Scientist: The target is a putative hydrolase from Neisseriaceae.

Target sequence: MTTSITLTVLGCGSSSGCPVINCDCDTCQSNAPQNKRSRCSAWIQSDDASIIIDTGTDFRSQALREKIPRVDAVLYTHPHADHLNGLDDLRAFCYKQQAAIPIYGHRYTLSNIESRFDYAFLQPIKFWDKPVLKAHRLQDAQTVIGLPVQAFEVPHGRWTVSAFRIGNIAWLTDLNDISDEVIAQLQGLDYLFLDCLMDKPYPSHLSVEQSFAFAKRIGAKQTYLIHMTHSLEYHALQARCPENVFVAYDGLKVTSVL

Starting binder: GDEDMVDFIMDFLREVGLDQFSRELVRRYVRMFVPDLHSFLGLVYTILKRRGDEEDIRRFKRFMSRYLKRFYGIEYDINDDKYLEIMLFYA

Here is the predicted structure of the unmutated complex.
């Protein structure tokens, strides 16, 4: 029996999204739907699994747009607001499912979440009227809701965050470098989703040139650029992409066989 | 280390008359993952813009250039205002 997994890009924008609040630049004023970017997040689904990568500020609207029917687990890259602060809206899924939702993260990420959202880790007393979560530390390789998940540590400026490979799809956001050891573990990908912030270098993210260079070194069949600021207009950036490199957009779906 | 970065930032804050931001506060931002140092630098830039002193803005841009070069090896063109705003507020 062949198992297929589908990744949906819930959001591919930087921390401010696009349009940026109160910005009148050409990208923010654009009518092209591909320039409307919510904050970075992904939905992984198979016949038997529904997994979210990051619950950012736009999680509710992303879940409504994609009609996400259940959430079986969440993988967290790191605890910045644009990746975490929609966590409370997991309560709708906890309620409908009558179950706690397991979340997975690095030790530091989980500690931060547990401090800021402590109420989510209390047992339900009556009804499922709050998120009810159970924390699990990431392992380098593990099974999450029946799917093979590899986690990698990557630099995000002065800190380390988590990146993920699920089968032959990988999600690498909020990073400024990728070690040779991690690149070796990213061989054979059908789809790579890769950080790409802006044209000029930035301490905690990849520039366009750096993203192109890493896409070539990793050699996925197709690479999609994510976590883009409003400085990167969709059509102009796509015109510059090398072979097999594409600009992501909210709602993009890719399917890979395990 | 961290203290070198704290010293570097404190020297700039003194230069522009913002040394009411204590060394301990700056050290917190240098060490914290959430919120982070770049949130603080965006605040400093906003304060200087509200003062309306163009020389303080030029000082901030030179500081950012030296800061990025020293701690990250990044060359920043101080005349590129669009990318400065993105770096501080929209990244």

Colleague: All structures and binding changes here are computed predictions, not measurements.

Scientist: Does A91I, at the binder's C-terminus, make it stickier?

Colleague: No, it is predicted to be about equally sticky, so alanine stays. A91 touches target L197 and Y202 and hydrogen-bonds to S15 through backbone. The bulkier isoleucine cannot be placed reliably, leaving its contacts unknown.

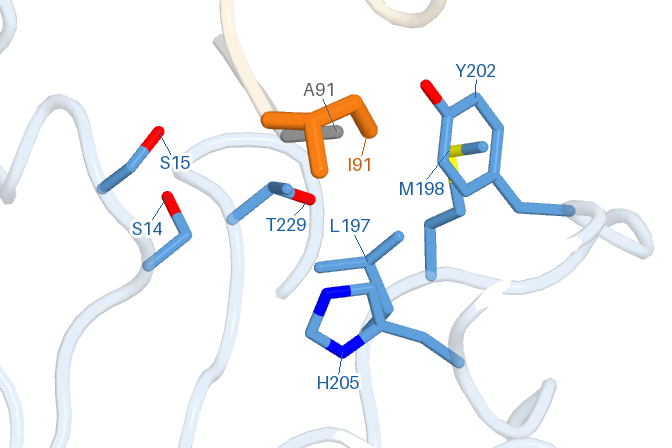
A91I near target S15, L197 and Y202, with the old side chain gray, the new one orange and target residues blue. In every panel, a dashed line is a polar contact in that particular model; only those that persist from model to model count as bonds in the text.

Scientist: Does D36E, in helix 3, favour or disfavour binding?

Colleague: It favours predicted binding and is kept. Aspartate only grazes target H80, while glutamate rests against it and forms a hydrogen bond, probably thanks to its extra methylene. Neighbours shift too: binder V34 trades target P79 for Y202, P203 and S204, and binder F33 loses its Y108 contact and backbone bond to H80.

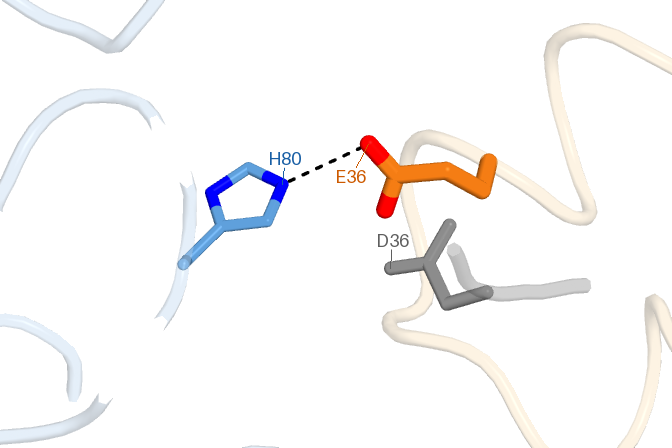
D36E beside target H80.

Scientist: How does V30E, in helix 2, fare against the best design so far?

Colleague: It fares far worse in the prediction and is dropped. Valine just brushes target R158, so a salt bridge might seem within reach, but glutamate gets no dependable placement. The contacts cannot explain the loss.

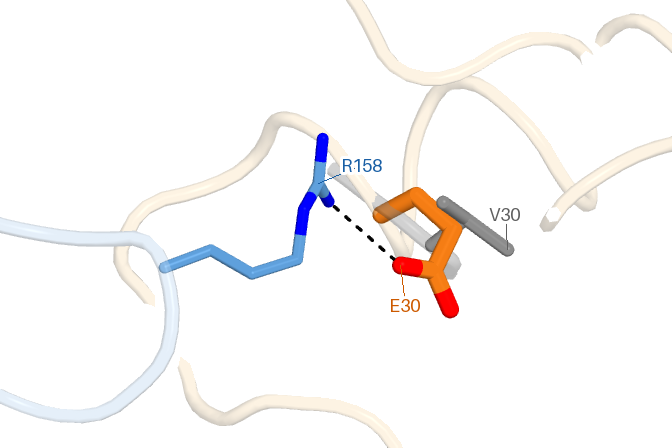
V30E beside target R158.

Scientist: Does Y83L, in helix 5, sacrifice binding strength?

Colleague: Yes, predicted strength falls, so tyrosine stays. Both residues touch target M198 and K200, but only tyrosine also lies against P201 and hydrogen-bonds to its backbone. Binder D80 loses its salt bridge to K200 as well, though binder H38 gains a bond to Y202. Leucine likely lacks the reach and polar tip this spot rewards.

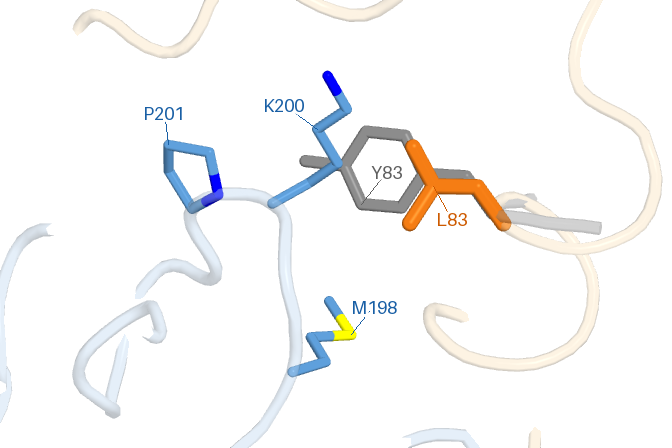
Y83L with target M198, K200 and P201.

Scientist: Is the binder stickier with F33M, in the loop before helix 3?

Colleague: No, it is modelled as less sticky, and we keep phenylalanine. Its ring nestles among target H78, P79, H80, H156 and W159. Methionine loses P79 and H156, suggesting that a flexible chain fills this largely aromatic pocket less well than a flat ring.

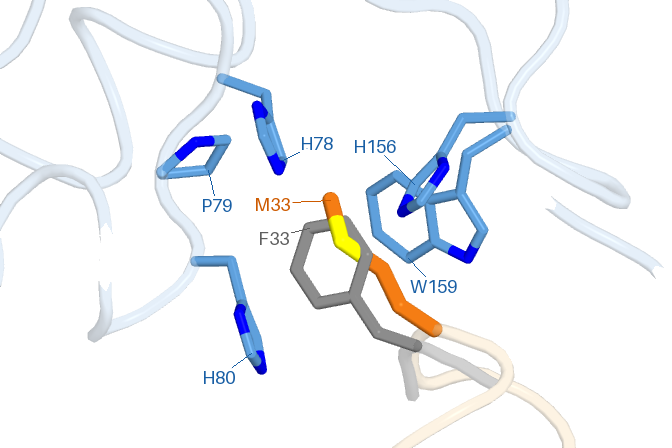
F33M among target H78, P79, H80, H156 and W159.

Scientist: Which way does M87V, in helix 5, move binding?

Colleague: It disfavours computed binding and is set aside. Either residue touches target Y202, but with valine, binder Y83 loses contact with P201, even as binder Y90 gains a backbone bond to S16. Perhaps the short, branched side chain supports the neighbouring packing less well.

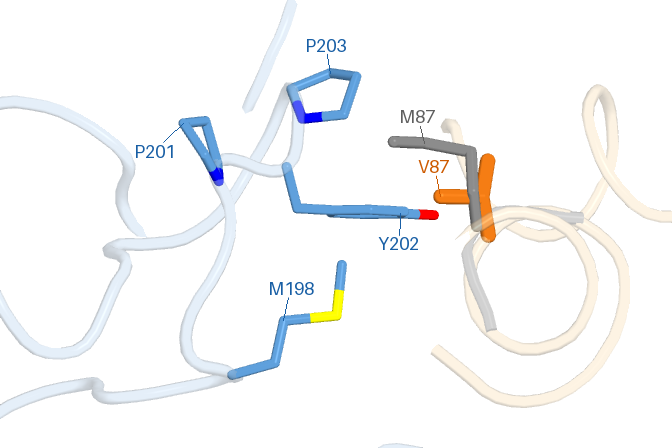
M87V near target M198, P201, Y202 and P203.

Scientist: How does I74V, in the loop after helix 4, compare?

Colleague: It is predicted to fare worse, so isoleucine remains. I74 spans target P201, Y202 and P203, whereas valine reaches only P201. That missing carbon apparently matters for covering these nonpolar rings.

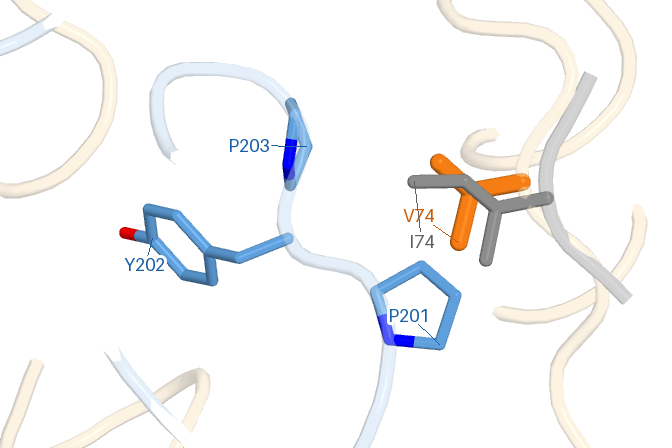
I74V against target P201, Y202 and P203.

Scientist: Does P35E, in helix 3, cost any strength?

Colleague: No, predicted strength improves, and this becomes the best design so far. Proline hardly reaches target H80 and Y202. Glutamate lies along Y202 and hydrogen-bonds to S204 and H205, plausibly because it pairs a nonpolar stem with an acceptor tip. Binder H38 also gains a bond to Y202, while binder V34 lets go of S204.

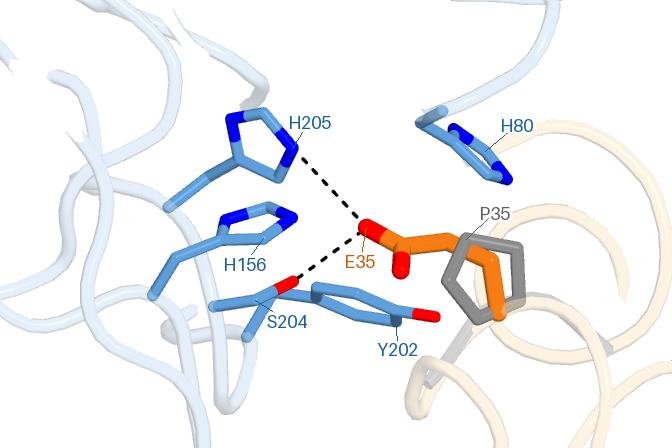
P35E with target H80, H156, Y202, S204 and H205.

Scientist: Does M5G, in helix 1, add stickiness?

Colleague: No, the model makes it less sticky, so methionine stays. M5 leans on target R158, and glycine has no lasting contact. Losing that packing may be the cause, though glycine also tends to destabilize helices.

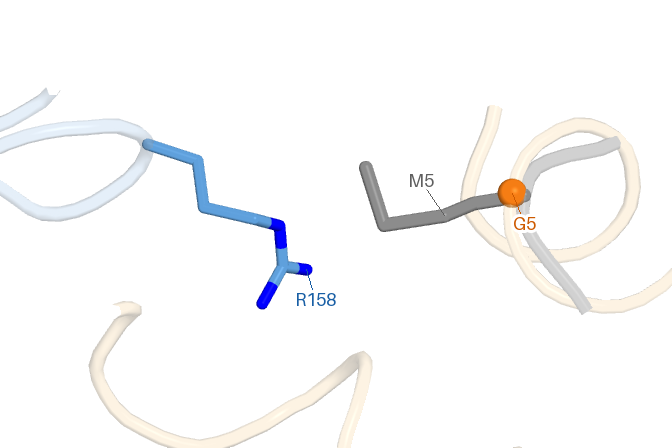
M5G near target R158.

Scientist: Does V30N favour or disfavour binding?

Colleague: Neither, by prediction, so valine stays. Asparagine turns a glancing contact with target R158 into hydrogen bonds, one involving backbone, while binder L68 loses contact with P203. The changes may cancel. Unlike glutamate, this neutral polar residue is tolerated here.

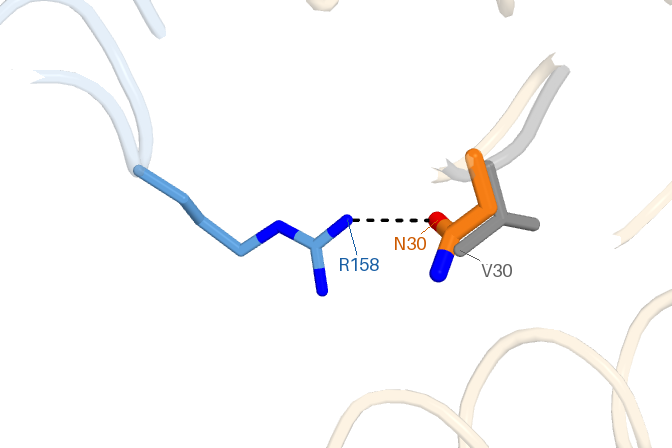
V30N beside target R158.

Scientist: How does F33V fare?

Colleague: Worse in the model, and it is not kept. Valine retains target H80 and W159 but loses H78, P79 and H156. Binder E36 also stops resting on H80, although binder R31 gains a backbone bond to W159. As with methionine, the pocket seems to miss the ring.

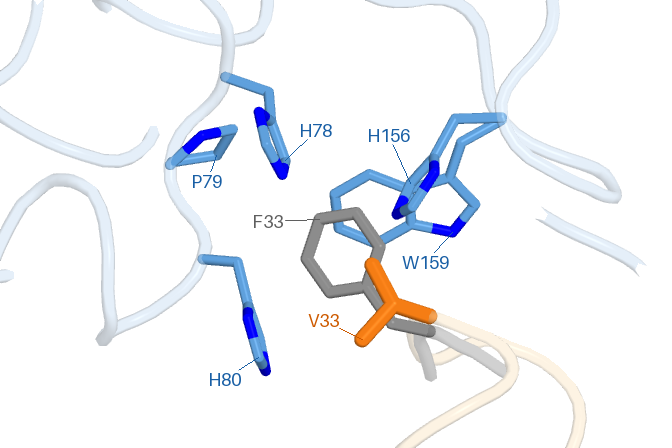
F33V among target H78, P79, H80, H156 and W159.

Scientist: Is strength sacrificed with H38F, in helix 3?

Colleague: No, it is expected to improve, and the mutation is carried forward. Phenylalanine gives up histidine's hydrogen bond to target Y202 but still sits against Y202 and P203, and binder V34 regains S204. A nonpolar ring probably suits this tyrosine and proline surface better.

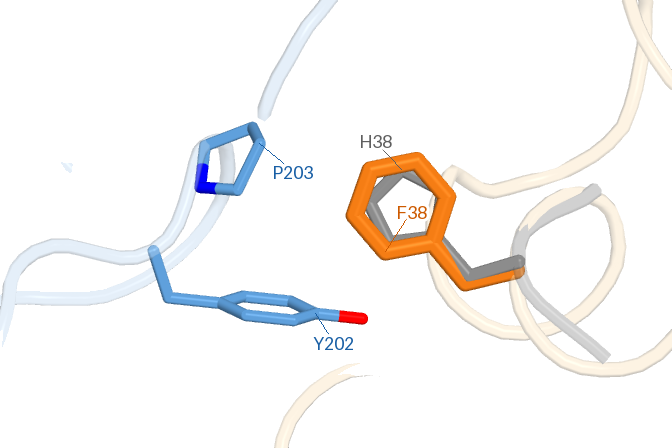
H38F against target Y202 and P203.

Scientist: Does Y72I, in helix 4, make the binder stickier?

Colleague: No, it is predicted to be less sticky, so tyrosine remains. Isoleucine still meets target P203, but binder V34 loses S204 and binder E36 no longer lies against H80. The larger ring may help hold these neighbouring contacts in place.

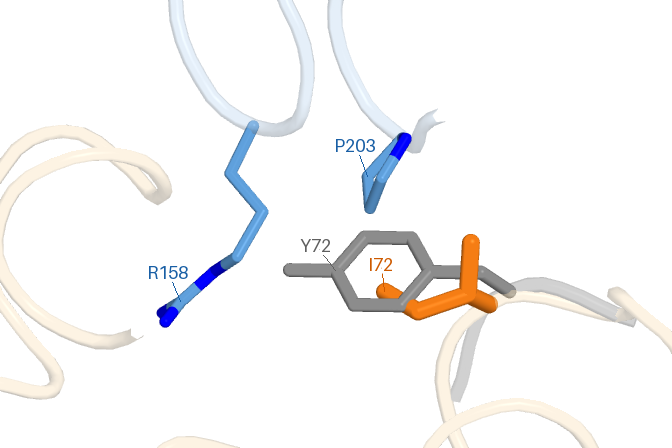
Y72I with target R158 and P203.

Scientist: What does T46S, in helix 3, do to binding?

Colleague: It neither favours nor disfavours predicted binding, and threonine stays. Neither residue has a persistent target contact, so the lost methyl probably matters little to the interface.

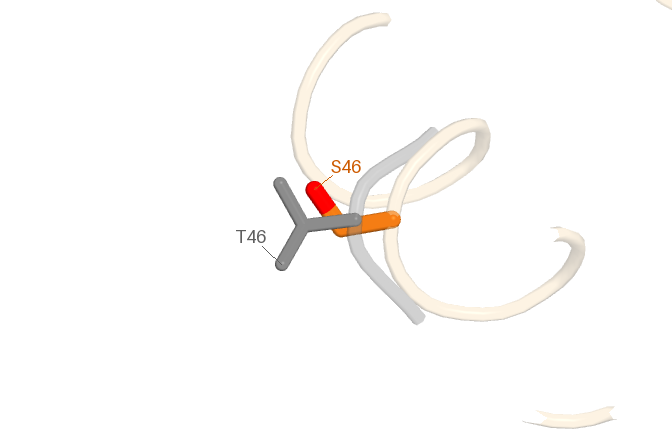
T46S, with no target residue close enough to show.

Scientist: How does F12L, in helix 1, compare with the best design so far?

Colleague: It fares about equally in the prediction and is not adopted. One hydrophobic residue replaces another, and neither engages the target consistently.

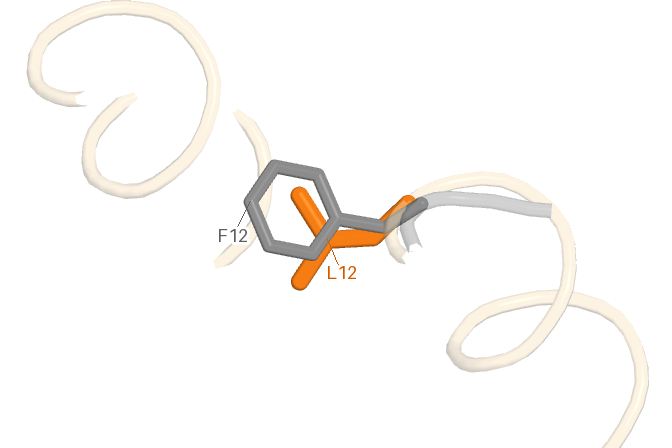
F12L, with no target residue near enough to draw.

Scientist: Does I86D, in helix 5, sacrifice strength?

Colleague: No, computed strength improves, and we keep it. Isoleucine rests on target M198, whereas aspartate only skims M198, H230 and S231. A polar group might suit the nearby histidine and serine, but these faint contacts do not explain the gain.

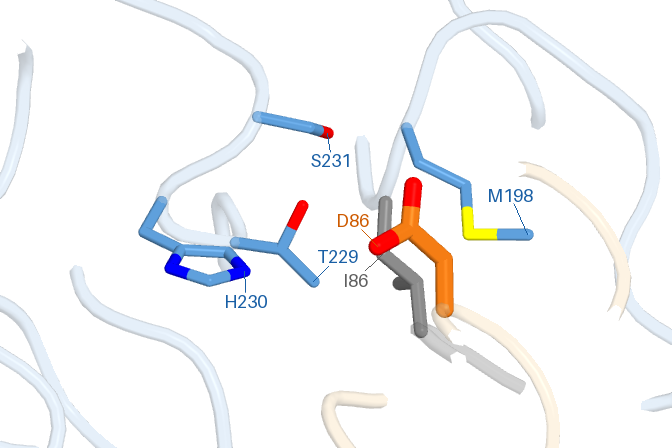
I86D near target M198, T229, H230 and S231.

Scientist: Is the binder stickier with D80E, in the loop before helix 5?

Colleague: No, it is modelled as about equally sticky, so aspartate stays. Both acids form a salt bridge with target K200, whose flexible side chain can presumably accommodate either length.

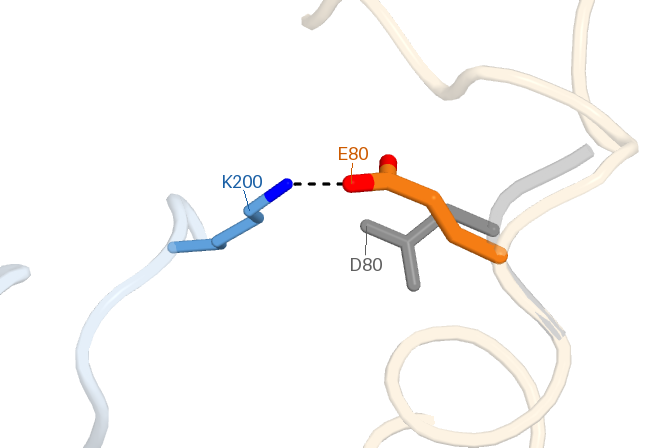
D80E beside target K200.

Scientist: Which design is best overall?

Colleague: The one carrying P35E/D36E/H38F/I86D. It is predicted to bind far better than the starting design, and its interface is modelled with confidence.

Final binder: GDEDMVDFIMDFLREVGLDQFSRELVRRYVRMFVEELFSFLGLVYTILKRRGDEEDIRRFKRFMSRYLKRFYGIEYDINDDKYLEDMLFYA

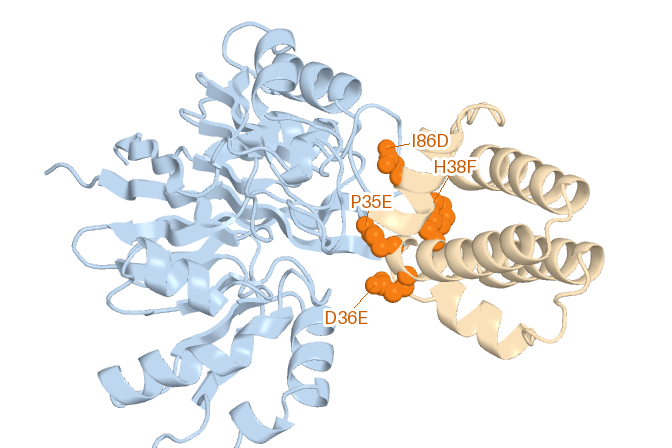
The final complex, with the target pale blue, the binder pale orange and side chains that differ from the start as orange spheres.

Scientist: What does this target want from a binder?

Colleague: The predictions favour an aromatic ring at binder position 33, filling the pocket of target H78, P79, H80, H156 and W159. They also favour broad coverage of the target loop from M198 to P203 by binder F38, Y72, I74, Y83 and M87.

Among polar contacts, they favour glutamates at binder 35 and 36, reaching target S204, H205 and H80. Either acid serves at binder 80, opposite target K200. Methionine at binder 5 is worth keeping against target R158, and aspartate is preferred to isoleucine at binder 86, for unclear reasons.

They argue against glutamate at binder 30 and against the smaller replacements tried at 5, 33, 72, 74, 83 and 87. Added hydrogen bonds alone do not guarantee better predicted binding: V30N gains them without benefit, while H38F gives one up and improves.